How does a small protein satisfy a stretch of polar backbone and cover a patch of greasy side chains at the same time? That is the problem posed by our site on a 3-beta hydroxysteroid dehydrogenase/isomerase domain-containing protein from rosids. A strand and the segment after it offer backbone hydrogen bonds, while the helical surface alongside is rich in leucine.

Here is the target, possibly one domain of the full protein: MESNTGKGRVVCVTGASGFIASWLVKLLLLRGYTVKATVRDPNDSKKVQHLLELEGARERLSLMKADLLEEGSFDSAVEGCEGVFHTASPVSVDVKDPQTELIDPALKGTLNVLKSCAKSPSLKRVVLTSSIATMLFNGKPRTPDRSCS

We start from this 64-residue minibinder, which has five strands: QYPEYIIEIEYTDGSAEYIAIFRFGATNVLDIPIKGIKAFRVYRYDEDNKRYVLIYEENVDDNQ

Backbone model:
């Protein structure tokens, strides 16, 4: 296993306090990456303590506040990054109205992160992990005013 | 099952990527190229007419 493959390279992980995301942060730090990690509240020690204790975190982990549903809140987190791992999700176990509590927030959050990424000249790729998002191949939507291609 | 929303990312080279947002689904990992984005579009499924309707469009000014 090569250490330092990430030396001098900067990446962003959104929603870093989550289970999958914190595992990814750990792996990236072990590979020598500098990680800009977003959380809803960097001062909530219950949700961030496990990140701050990771090997390499003192030197190469930055916690940044970002709200998935706030346009522009990811701008500073993605700045200077060559890649973004978007793992933030509006996940809830007891969703009463999936449309307003899960689907619409997932759309808005995904768009907010992508729009912030589009502003960054150094950023090359976004890796998105989601339980309700997927890529469509040949998937131009049919609309009233558009022909299929 | 039809996705509730589709996000379209149009690139400056004329190609596009499409991201589907479902009501329910399995976990997925998507690899999305960022360089050369011209526009973002969002479509929503219209159940009454069984088709997608454009609900959002933003053009990106890329002067680089």
């Amino acid at each position: 296993m090569e250490s330092n493959t990430g030396k001098g390279r900067v990446v962003c992980v959104t929603g870093a306090s989550g289970f999958i995301a914190s595992w990814l942060v750990k792996l990236l730090l072990l590979r020598g990456y500098t990680v800009k990690a977003t959380v809803r509240d960097p001062n909530d020690s219950k949700k961030v303590q496990h990140l701050l204790e990771l090997e390499g975190a003192r030197e190469r982990l930055s916690l940044m506040k970002a709200d998935l549903l706030e346009e522009g809140s990811f701008d500073s987190a993605v700045e200077g990054c060559e890649g973004v791992f978007h793992t933030a999700s509006p996940v809830s176990v007891d969703v009463k109205d999936p449309q307003t509590e899960l689907i619409d927030p997932a759309l808005k959050g995904t768009l907010n992160v992508l729009k912030s990424c589009a502003k960054s000249p150094s950023l090359k790729r976004v890796v998105l992990t989601s339980s309700i998002a997927t890529m469509l191949f040949n998937g131009k939507p049919r609309t009233p005013d558009r022909s299929c291609s | 099952q039809y996705p509730e929303y589709i996000i379209e990312i149009e690139y400056t080279d004329g190609s596009a990527e499409y991201i589907a947002i479902f009501r329910f689904g399995a976990t997925n990992v998507l690899d999305i190229p960022i360089k050369g984005i011209k526009a973002f579009r969002v479509y929503r499924y219209d159940e009454d007419n069984k088709r997608y309707v454009l609900i959002y469009e933003e053009n990106v000014d890329d002067n680089q």

Every structure and every effect on binding here comes from computation, with nothing measured. A script picks the mutations, and each round is compared with the baseline, the best design so far. Residues numbered up to 64 are the binder's, and all the higher numbers I mention belong to the target.

We begin with Tyr18→Phe, on the binder's second strand. The tyrosine pairs its backbone with the target's Leu136 and lies against that residue, Gly139, Lys140 and Pro141. Predicted affinity is lower, so we keep the tyrosine. Phenylalanine holds on to Leu136 alone, and Ile6 and Tyr43 also lose Pro141. The hydroxyl probably helps settle this target loop against the binder.

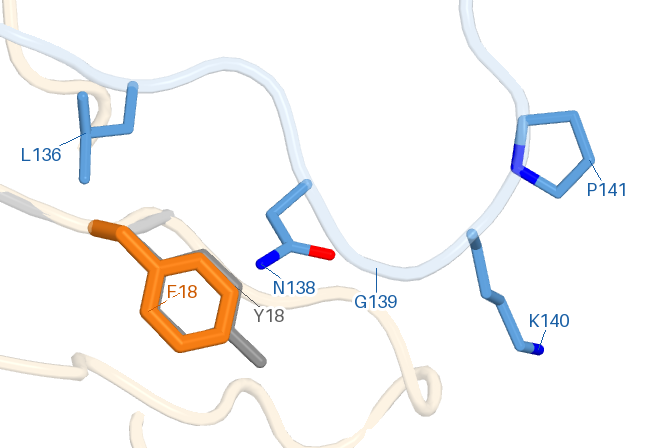
Tyr18→Phe, with the old side chain in gray, the new one in orange, and target residues including Leu136, Lys140 and Pro141 in blue. In every panel, a dashed line is a polar contact in that particular model; only those that persist from model to model count as bonds in the text.

Round two is Arg51→Gln, on the fifth strand, where the arginine rests against Pro144. The calculation has no real preference, and the baseline stands. Glutamine still reaches Pro144 and adds Thr143, which suggests that this contact does not need a positive charge.

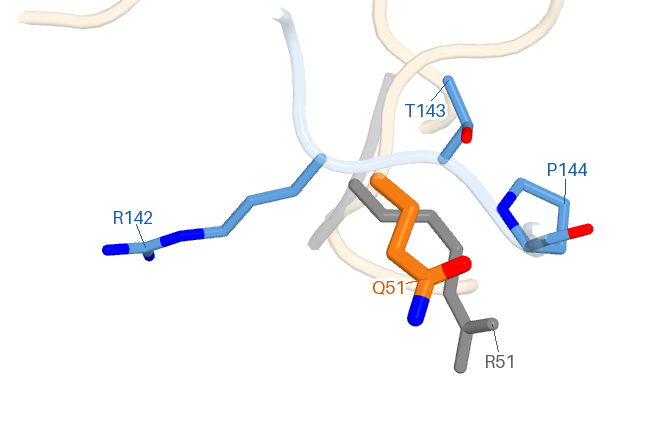
Arg51→Gln beside the target's Arg142, Thr143 and Pro144.

Round three combines Tyr5→Met, Val29→Thr, Leu30→Trp and Arg51→Lys. Tyr5, on the first strand, hydrogen-bonds to Gln99 and Asp104, and Arg51 meets Pro144. On the third strand, Val29 touches Thr129, while Leu30 nestles among Leu128, Ala133, Thr134 and Met135. This variant is strongly disfavored by the calculation and is dropped. No reliable bound arrangement emerges. Tryptophan may be too large for the leucine's space, and methionine lacks the tyrosine's hydroxyl, but we cannot separate the effects.

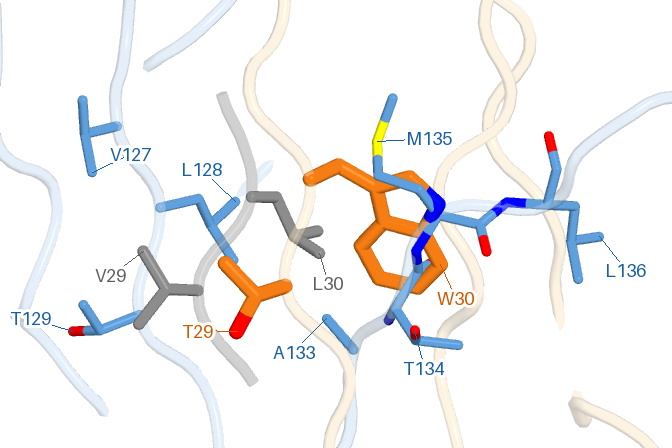
Leu30→Trp and Val29→Thr, overlaid on the baseline pose near the target's Leu128, Thr129 and Met135.

Next comes Leu54→Ser, at a fifth-strand position with no lasting contact with the target. Predicted affinity is essentially unchanged, and leucine stays. Serine finds no partner either. Tyr43 and Arg51 lose some contacts with the target's loop, apparently at little cost.

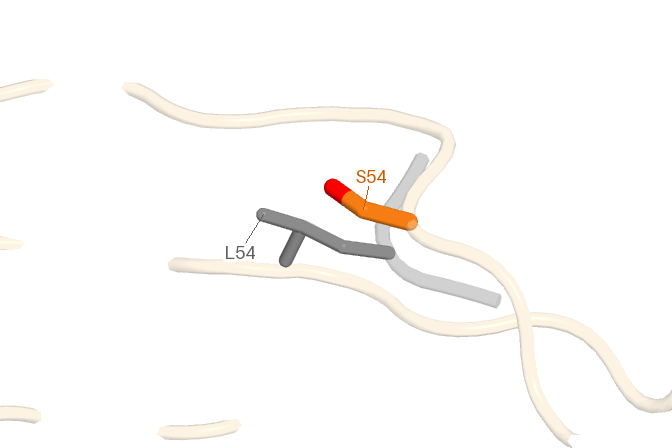
Leu54→Ser, with no target residue near enough to show.

In round five, Ile19→Val shortens a second-strand residue that only grazes Leu114, Ala133, Thr134 and Met135. The variant is expected to bind about as well, and we retain the baseline. The binder shifts, bringing valine against Leu128 and Ile7 against Leu114, while Tyr18 lets go of Leu136. Those gains and losses may cancel.

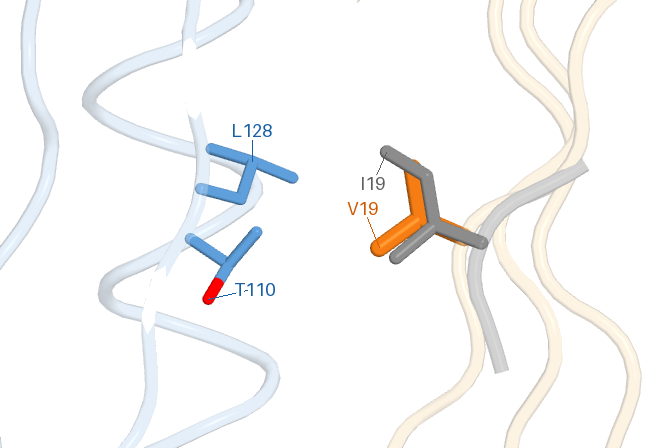
Ile19→Val near the target's Thr110 and Leu128, with the old binder overlaid on the new pose.

Round six, Phe22→Ala, takes us to the loop after the second strand. The phenylalanine's backbone bonds to Ile132, and the residue leans on Thr134. Predicted affinity is much higher, and this becomes the baseline. Alanine keeps the backbone bond, Phe24 now pairs with Ser131, and Ile21 reaches Leu107, although Arg23 loses its bond to Gln99. Removing the ring plausibly lets the loop lie more closely along the target's backbone.

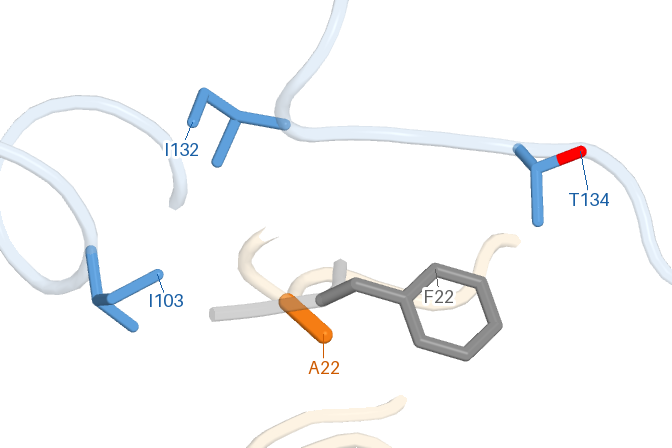
Phe22→Ala with the target's Ile103, Ile132 and Thr134.

With Ala22 in place, we try Ile34→Met. This loop residue pairs with the backbone of Lys124 and also touches Cys117, Leu123, Arg125 and Val126. The calculation rates the two designs about equally, so isoleucine remains. Methionine extends to Leu114 and Ala118, but Ile37 loses Ala118. The longer chain may partly be taking over surface that a neighbor already covered.

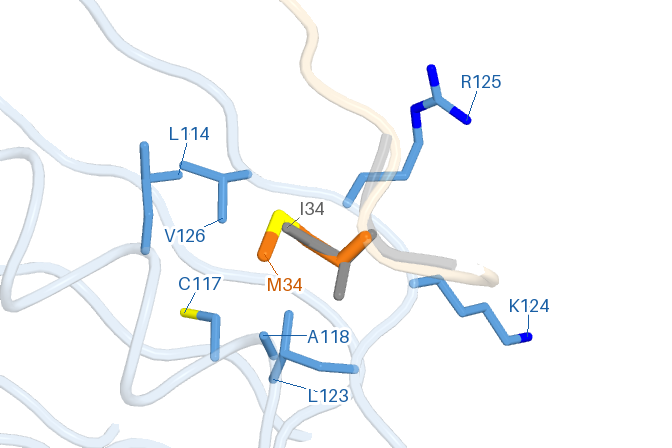
Ile34→Met among target residues including Leu114, Ala118 and Val126.

Round eight brings Tyr5→Phe, Ile21→Thr, Phe40→Tyr and Tyr52→Phe. Tyr5 bonds to Gln99 and Asp104, Ile21 touches Leu107 and Ala133, and Tyr52 brushes Arg142. Phe40, on the fourth strand, covers Leu111, Leu114, Lys115 and Ala118. The result is expected to be a far weaker binder, and we discard it. It cannot be placed on the target with confidence. Perhaps the combination removes a hydroxyl that had partners while adding others against nonpolar surface.

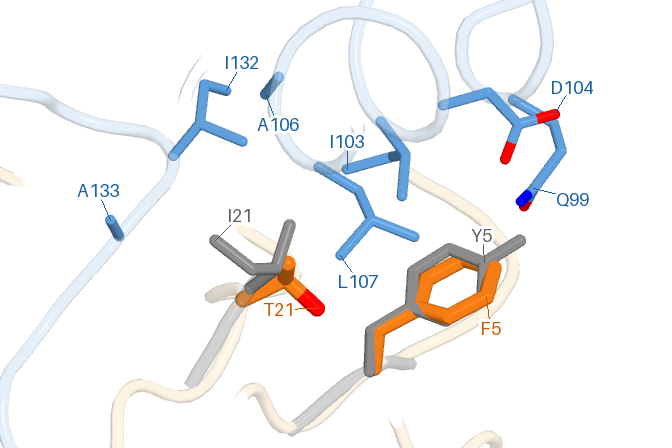
Tyr5→Phe and Ile21→Thr, overlaid on the baseline pose beside the target's Gln99, Asp104, Leu107 and Ala133.

What about Asn28→Ala, on the third strand? The asparagine pairs its backbone with Ser130, hydrogen-bonds to the backbone of Ala133 and touches Thr134. The calculation disfavors this mutation, so Asn28 stays. Alanine retains Ser130 but loses the other partners, and the backbone bonds from Tyr18 to Leu136 and Ala20 to Thr134 disappear too. The side-chain amide seems to hold this target segment in position for the second strand.

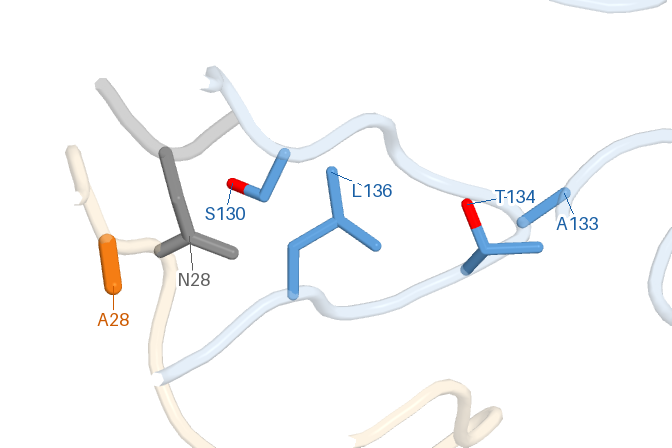
Asn28→Ala with the target's Ser130, Ala133, Thr134 and Leu136.

Round ten is Ala20→Gly. This second-strand alanine pairs with the backbone of Thr134 and touches Leu136. Predicted affinity hardly moves, and the baseline is unchanged. Glycine preserves the backbone bond but gives up Leu136, which Pro3 now contacts. The methyl group looks dispensable.

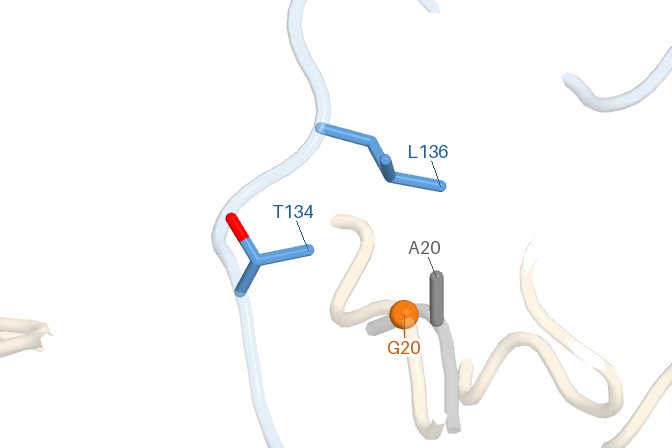
Ala20→Gly next to the target's Thr134 and Leu136.

At the same position, Ala20→Ile puts a branched side chain where alanine meets Thr134 and Leu136. Here predicted affinity is much lower, and we keep alanine. Isoleucine touches Phe137, but its backbone bond to Thr134 is gone, as is that of Tyr18 to Leu136. Taken with glycine, this suggests that the backbones can approach each other only if residue 20 is small.

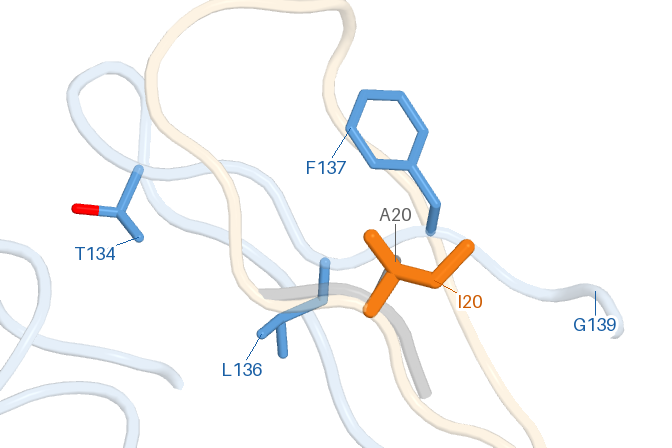
Ala20→Ile with the target's Thr134, Leu136, Phe137 and Gly139.

Round twelve repeats Tyr18→Phe on the Ala22 baseline, where the tyrosine contacts Leu136, Lys140 and Pro141. Once again the variant is expected to be a weaker binder, and it is set aside. Phenylalanine keeps only Leu136, backbone bond included. Seeing this in both backgrounds strengthens the inference that the hydroxyl helps engage the target's loop.

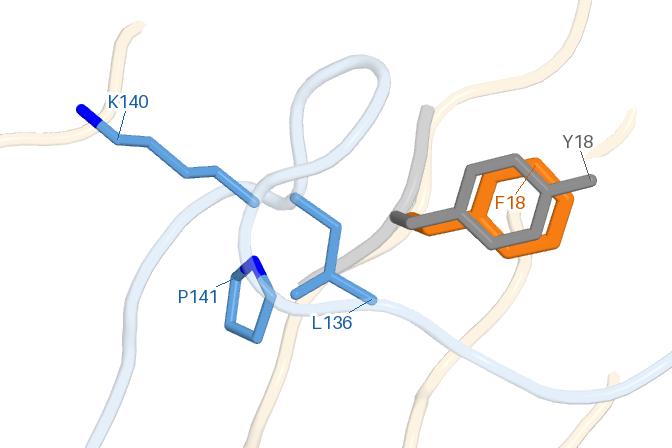
Tyr18→Phe beside the target's Leu136, Lys140 and Pro141.

Round thirteen joins Glu4→Ser, Ile21→Phe, Ile34→Met and Glu58→Asp. Glu4 touches Ile103, Ile21 lies between Leu107 and Ala133, and Ile34 sits by Cys117 and Leu123 through Val126. Glu58 forms a salt bridge with Lys115 but is also near the like-charged Glu71. The combination is favored by the calculation, and all four mutations enter the baseline.

Ser4 hydrogen-bonds to Gln99, Phe21 adds Ala106 and Thr110, and Met34 again adds Leu114 and Ala118. Asp58 gives up both the salt bridge and the close approach to Glu71. Fuller coverage of the helix and less repulsion could both contribute. Met34 alone made little difference, so the gain probably involves the others, though we cannot say which.

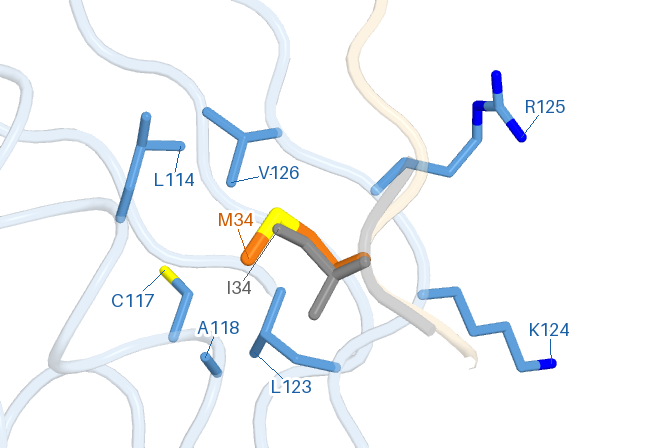
Ile34→Met with the target's Leu114, Cys117, Ala118 and Leu123 through Val126.

Now take Val60→Ile, in the binder's tail, where valine just skims Ala118. Computed affinity stays about level, and the mutation is not carried forward. Isoleucine makes no persistent contact, so this position appears peripheral.

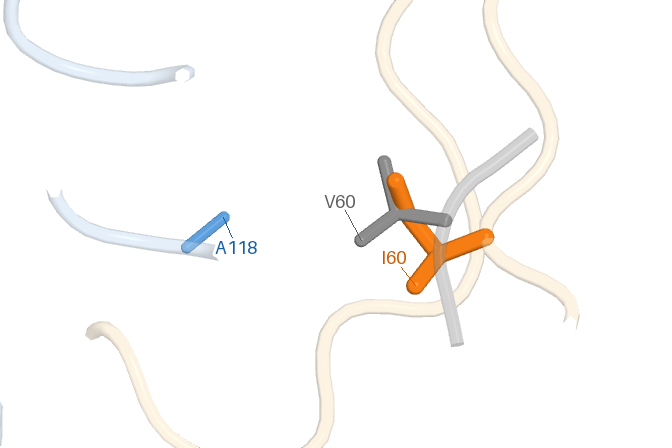
Val60→Ile near the target's Ala118.

Round fifteen introduces Ala20→Arg, Arg23→Ile, Tyr43→Leu and Arg44→Glu. Ala20 meets Thr134 and Leu136, and Arg23 touches Pro98. On the fourth strand, Tyr43 rests on Pro141 and Arg44 scarcely reaches Gln99. The calculation heavily disfavors this set, and the baseline holds. The binder moves, with Ile23 touching Pro98 and Ile103 and the other new residues finding no stable partner. A bulky residue 20 is a reasonable suspect, given the isoleucine result, but this round does not isolate it.

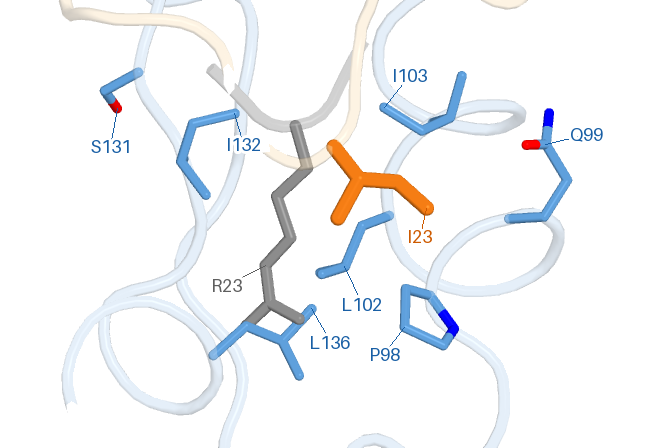
Arg23→Ile among target residues including Pro98, Gln99 and Ile103.

In round sixteen we have Ile6→Tyr, Phe21→Tyr, Ala22→Val and Val60→Ile. Ile6 contacts Leu136 and Pro141, Phe21 lies against the helix and Ala133, Ala22 pairs with Ile132, and Val60 grazes Ala118. Predicted affinity is lower, so none is kept. Tyr6 loses Leu136, Tyr21 gains a hydrogen bond to Thr110, and Ile60 has no lasting contact. Val22 pairs with Met135 in place of Ile132, while Ser4 and Tyr5 lose their bonds to Gln99 and Asp104. The altered backbone alignment may cost more than the new bond returns.

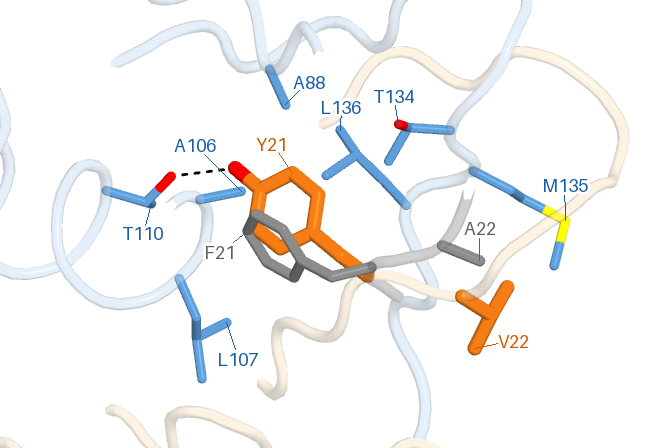
Phe21→Tyr and Ala22→Val with target residues including Leu107, Thr110 and Met135.

Round seventeen is Ile19→Gln, at a position that now rests against Met135. The variant is expected to be a much weaker binder, and isoleucine stays. There is no trustworthy pose from which to read contacts. Since valine was tolerated earlier, polarity is the likelier difficulty: an amide in these largely nonpolar surroundings may shed water without finding hydrogen-bond partners.

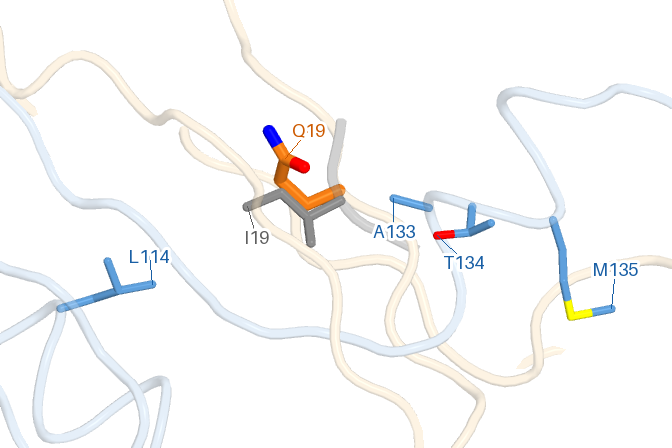
Ile19→Gln with the target's Leu114, Ala133, Thr134 and Met135.

Round eighteen combines Thr27→Tyr, Met34→Glu, Tyr56→Met and Asn63→Trp. Thr27 lightly touches Thr129 through Ser131, and Asn63 brushes Pro121. Met34 fills the space between the target's helix and strand, while Tyr56 lies on Leu111 and hydrogen-bonds to Lys115. Predicted affinity is far lower, and the set is rejected. In a shifted pose, Tyr27 finds Val127 and Thr129, and Trp63 finds Lys115, Ala118 and Lys119. Met56 keeps only Leu111, and Glu34 loses its hold altogether. A charge in methionine's nonpolar niche is a plausible cause, though the other mutations may share the blame.

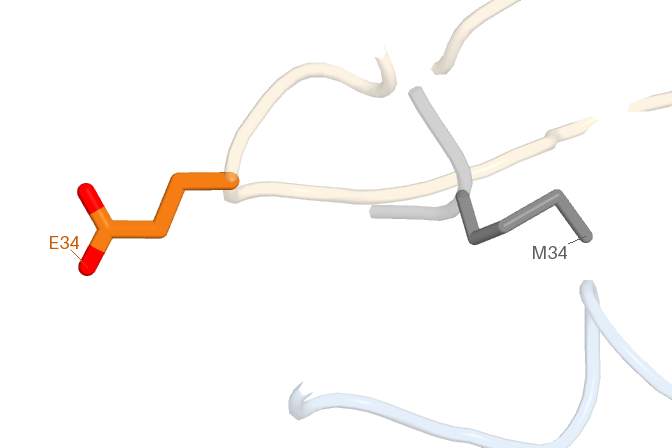
Met34→Glu, with the old binder overlaid on the new pose and no target residue near enough to show.

The best design overall is therefore the one from round thirteen. It carries Glu4→Ser, Ile21→Phe, Phe22→Ala, Ile34→Met and Glu58→Asp. Its interface is modelled with confidence, and it is expected to be a much stronger binder than the starting design.

Here is its sequence: QYPSYIIEIEYTDGSAEYIAFARFGATNVLDIPMKGIKAFRVYRYDEDNKRYVLIYEDNVDDNQ

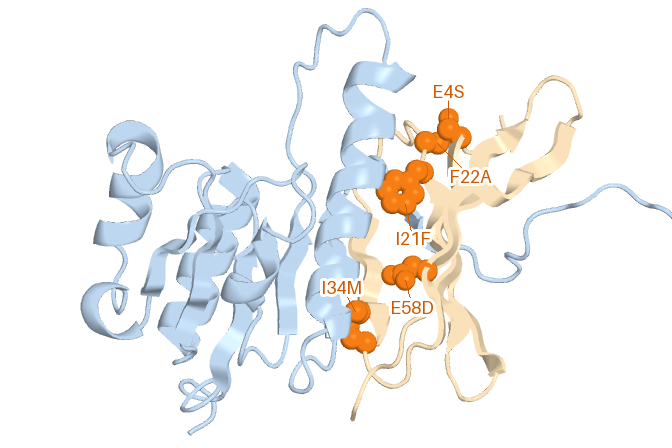
The final complex, with the target in pale blue, the binder in pale orange, and side chains that differ from the start as orange spheres.

So what does this target want? The predictions favor extended backbone pairing, with binder positions 18, 20, 22, 24, 28, 30, 32 and 34 following the target from Leu136 back to Lys124. They favor small side chains where that pairing seems to need room: alanine at 22, and alanine or glycine at 20. They also favor particular polar groups beside it, the hydroxyl of Tyr18 and the amide of Asn28.

Around that pairing, the preferred design places nonpolar side chains. Ile7, Phe21 and Phe40 cover the helix, Leu30 and Ile32 lie on the strand, isoleucine or methionine serves at 34, and isoleucine or valine at 19. At the polar rim, Ser4, Tyr5, Asp31 and Tyr56 meet the target's Gln99, Asp104, Arg125 and Lys115, respectively, although none of these was tested alone. The predictions argue against bulk at 20 or 22, a polar residue at 19 and, less certainly, a charge at 34. Above all, they favor side chains that let the two backbones stay aligned.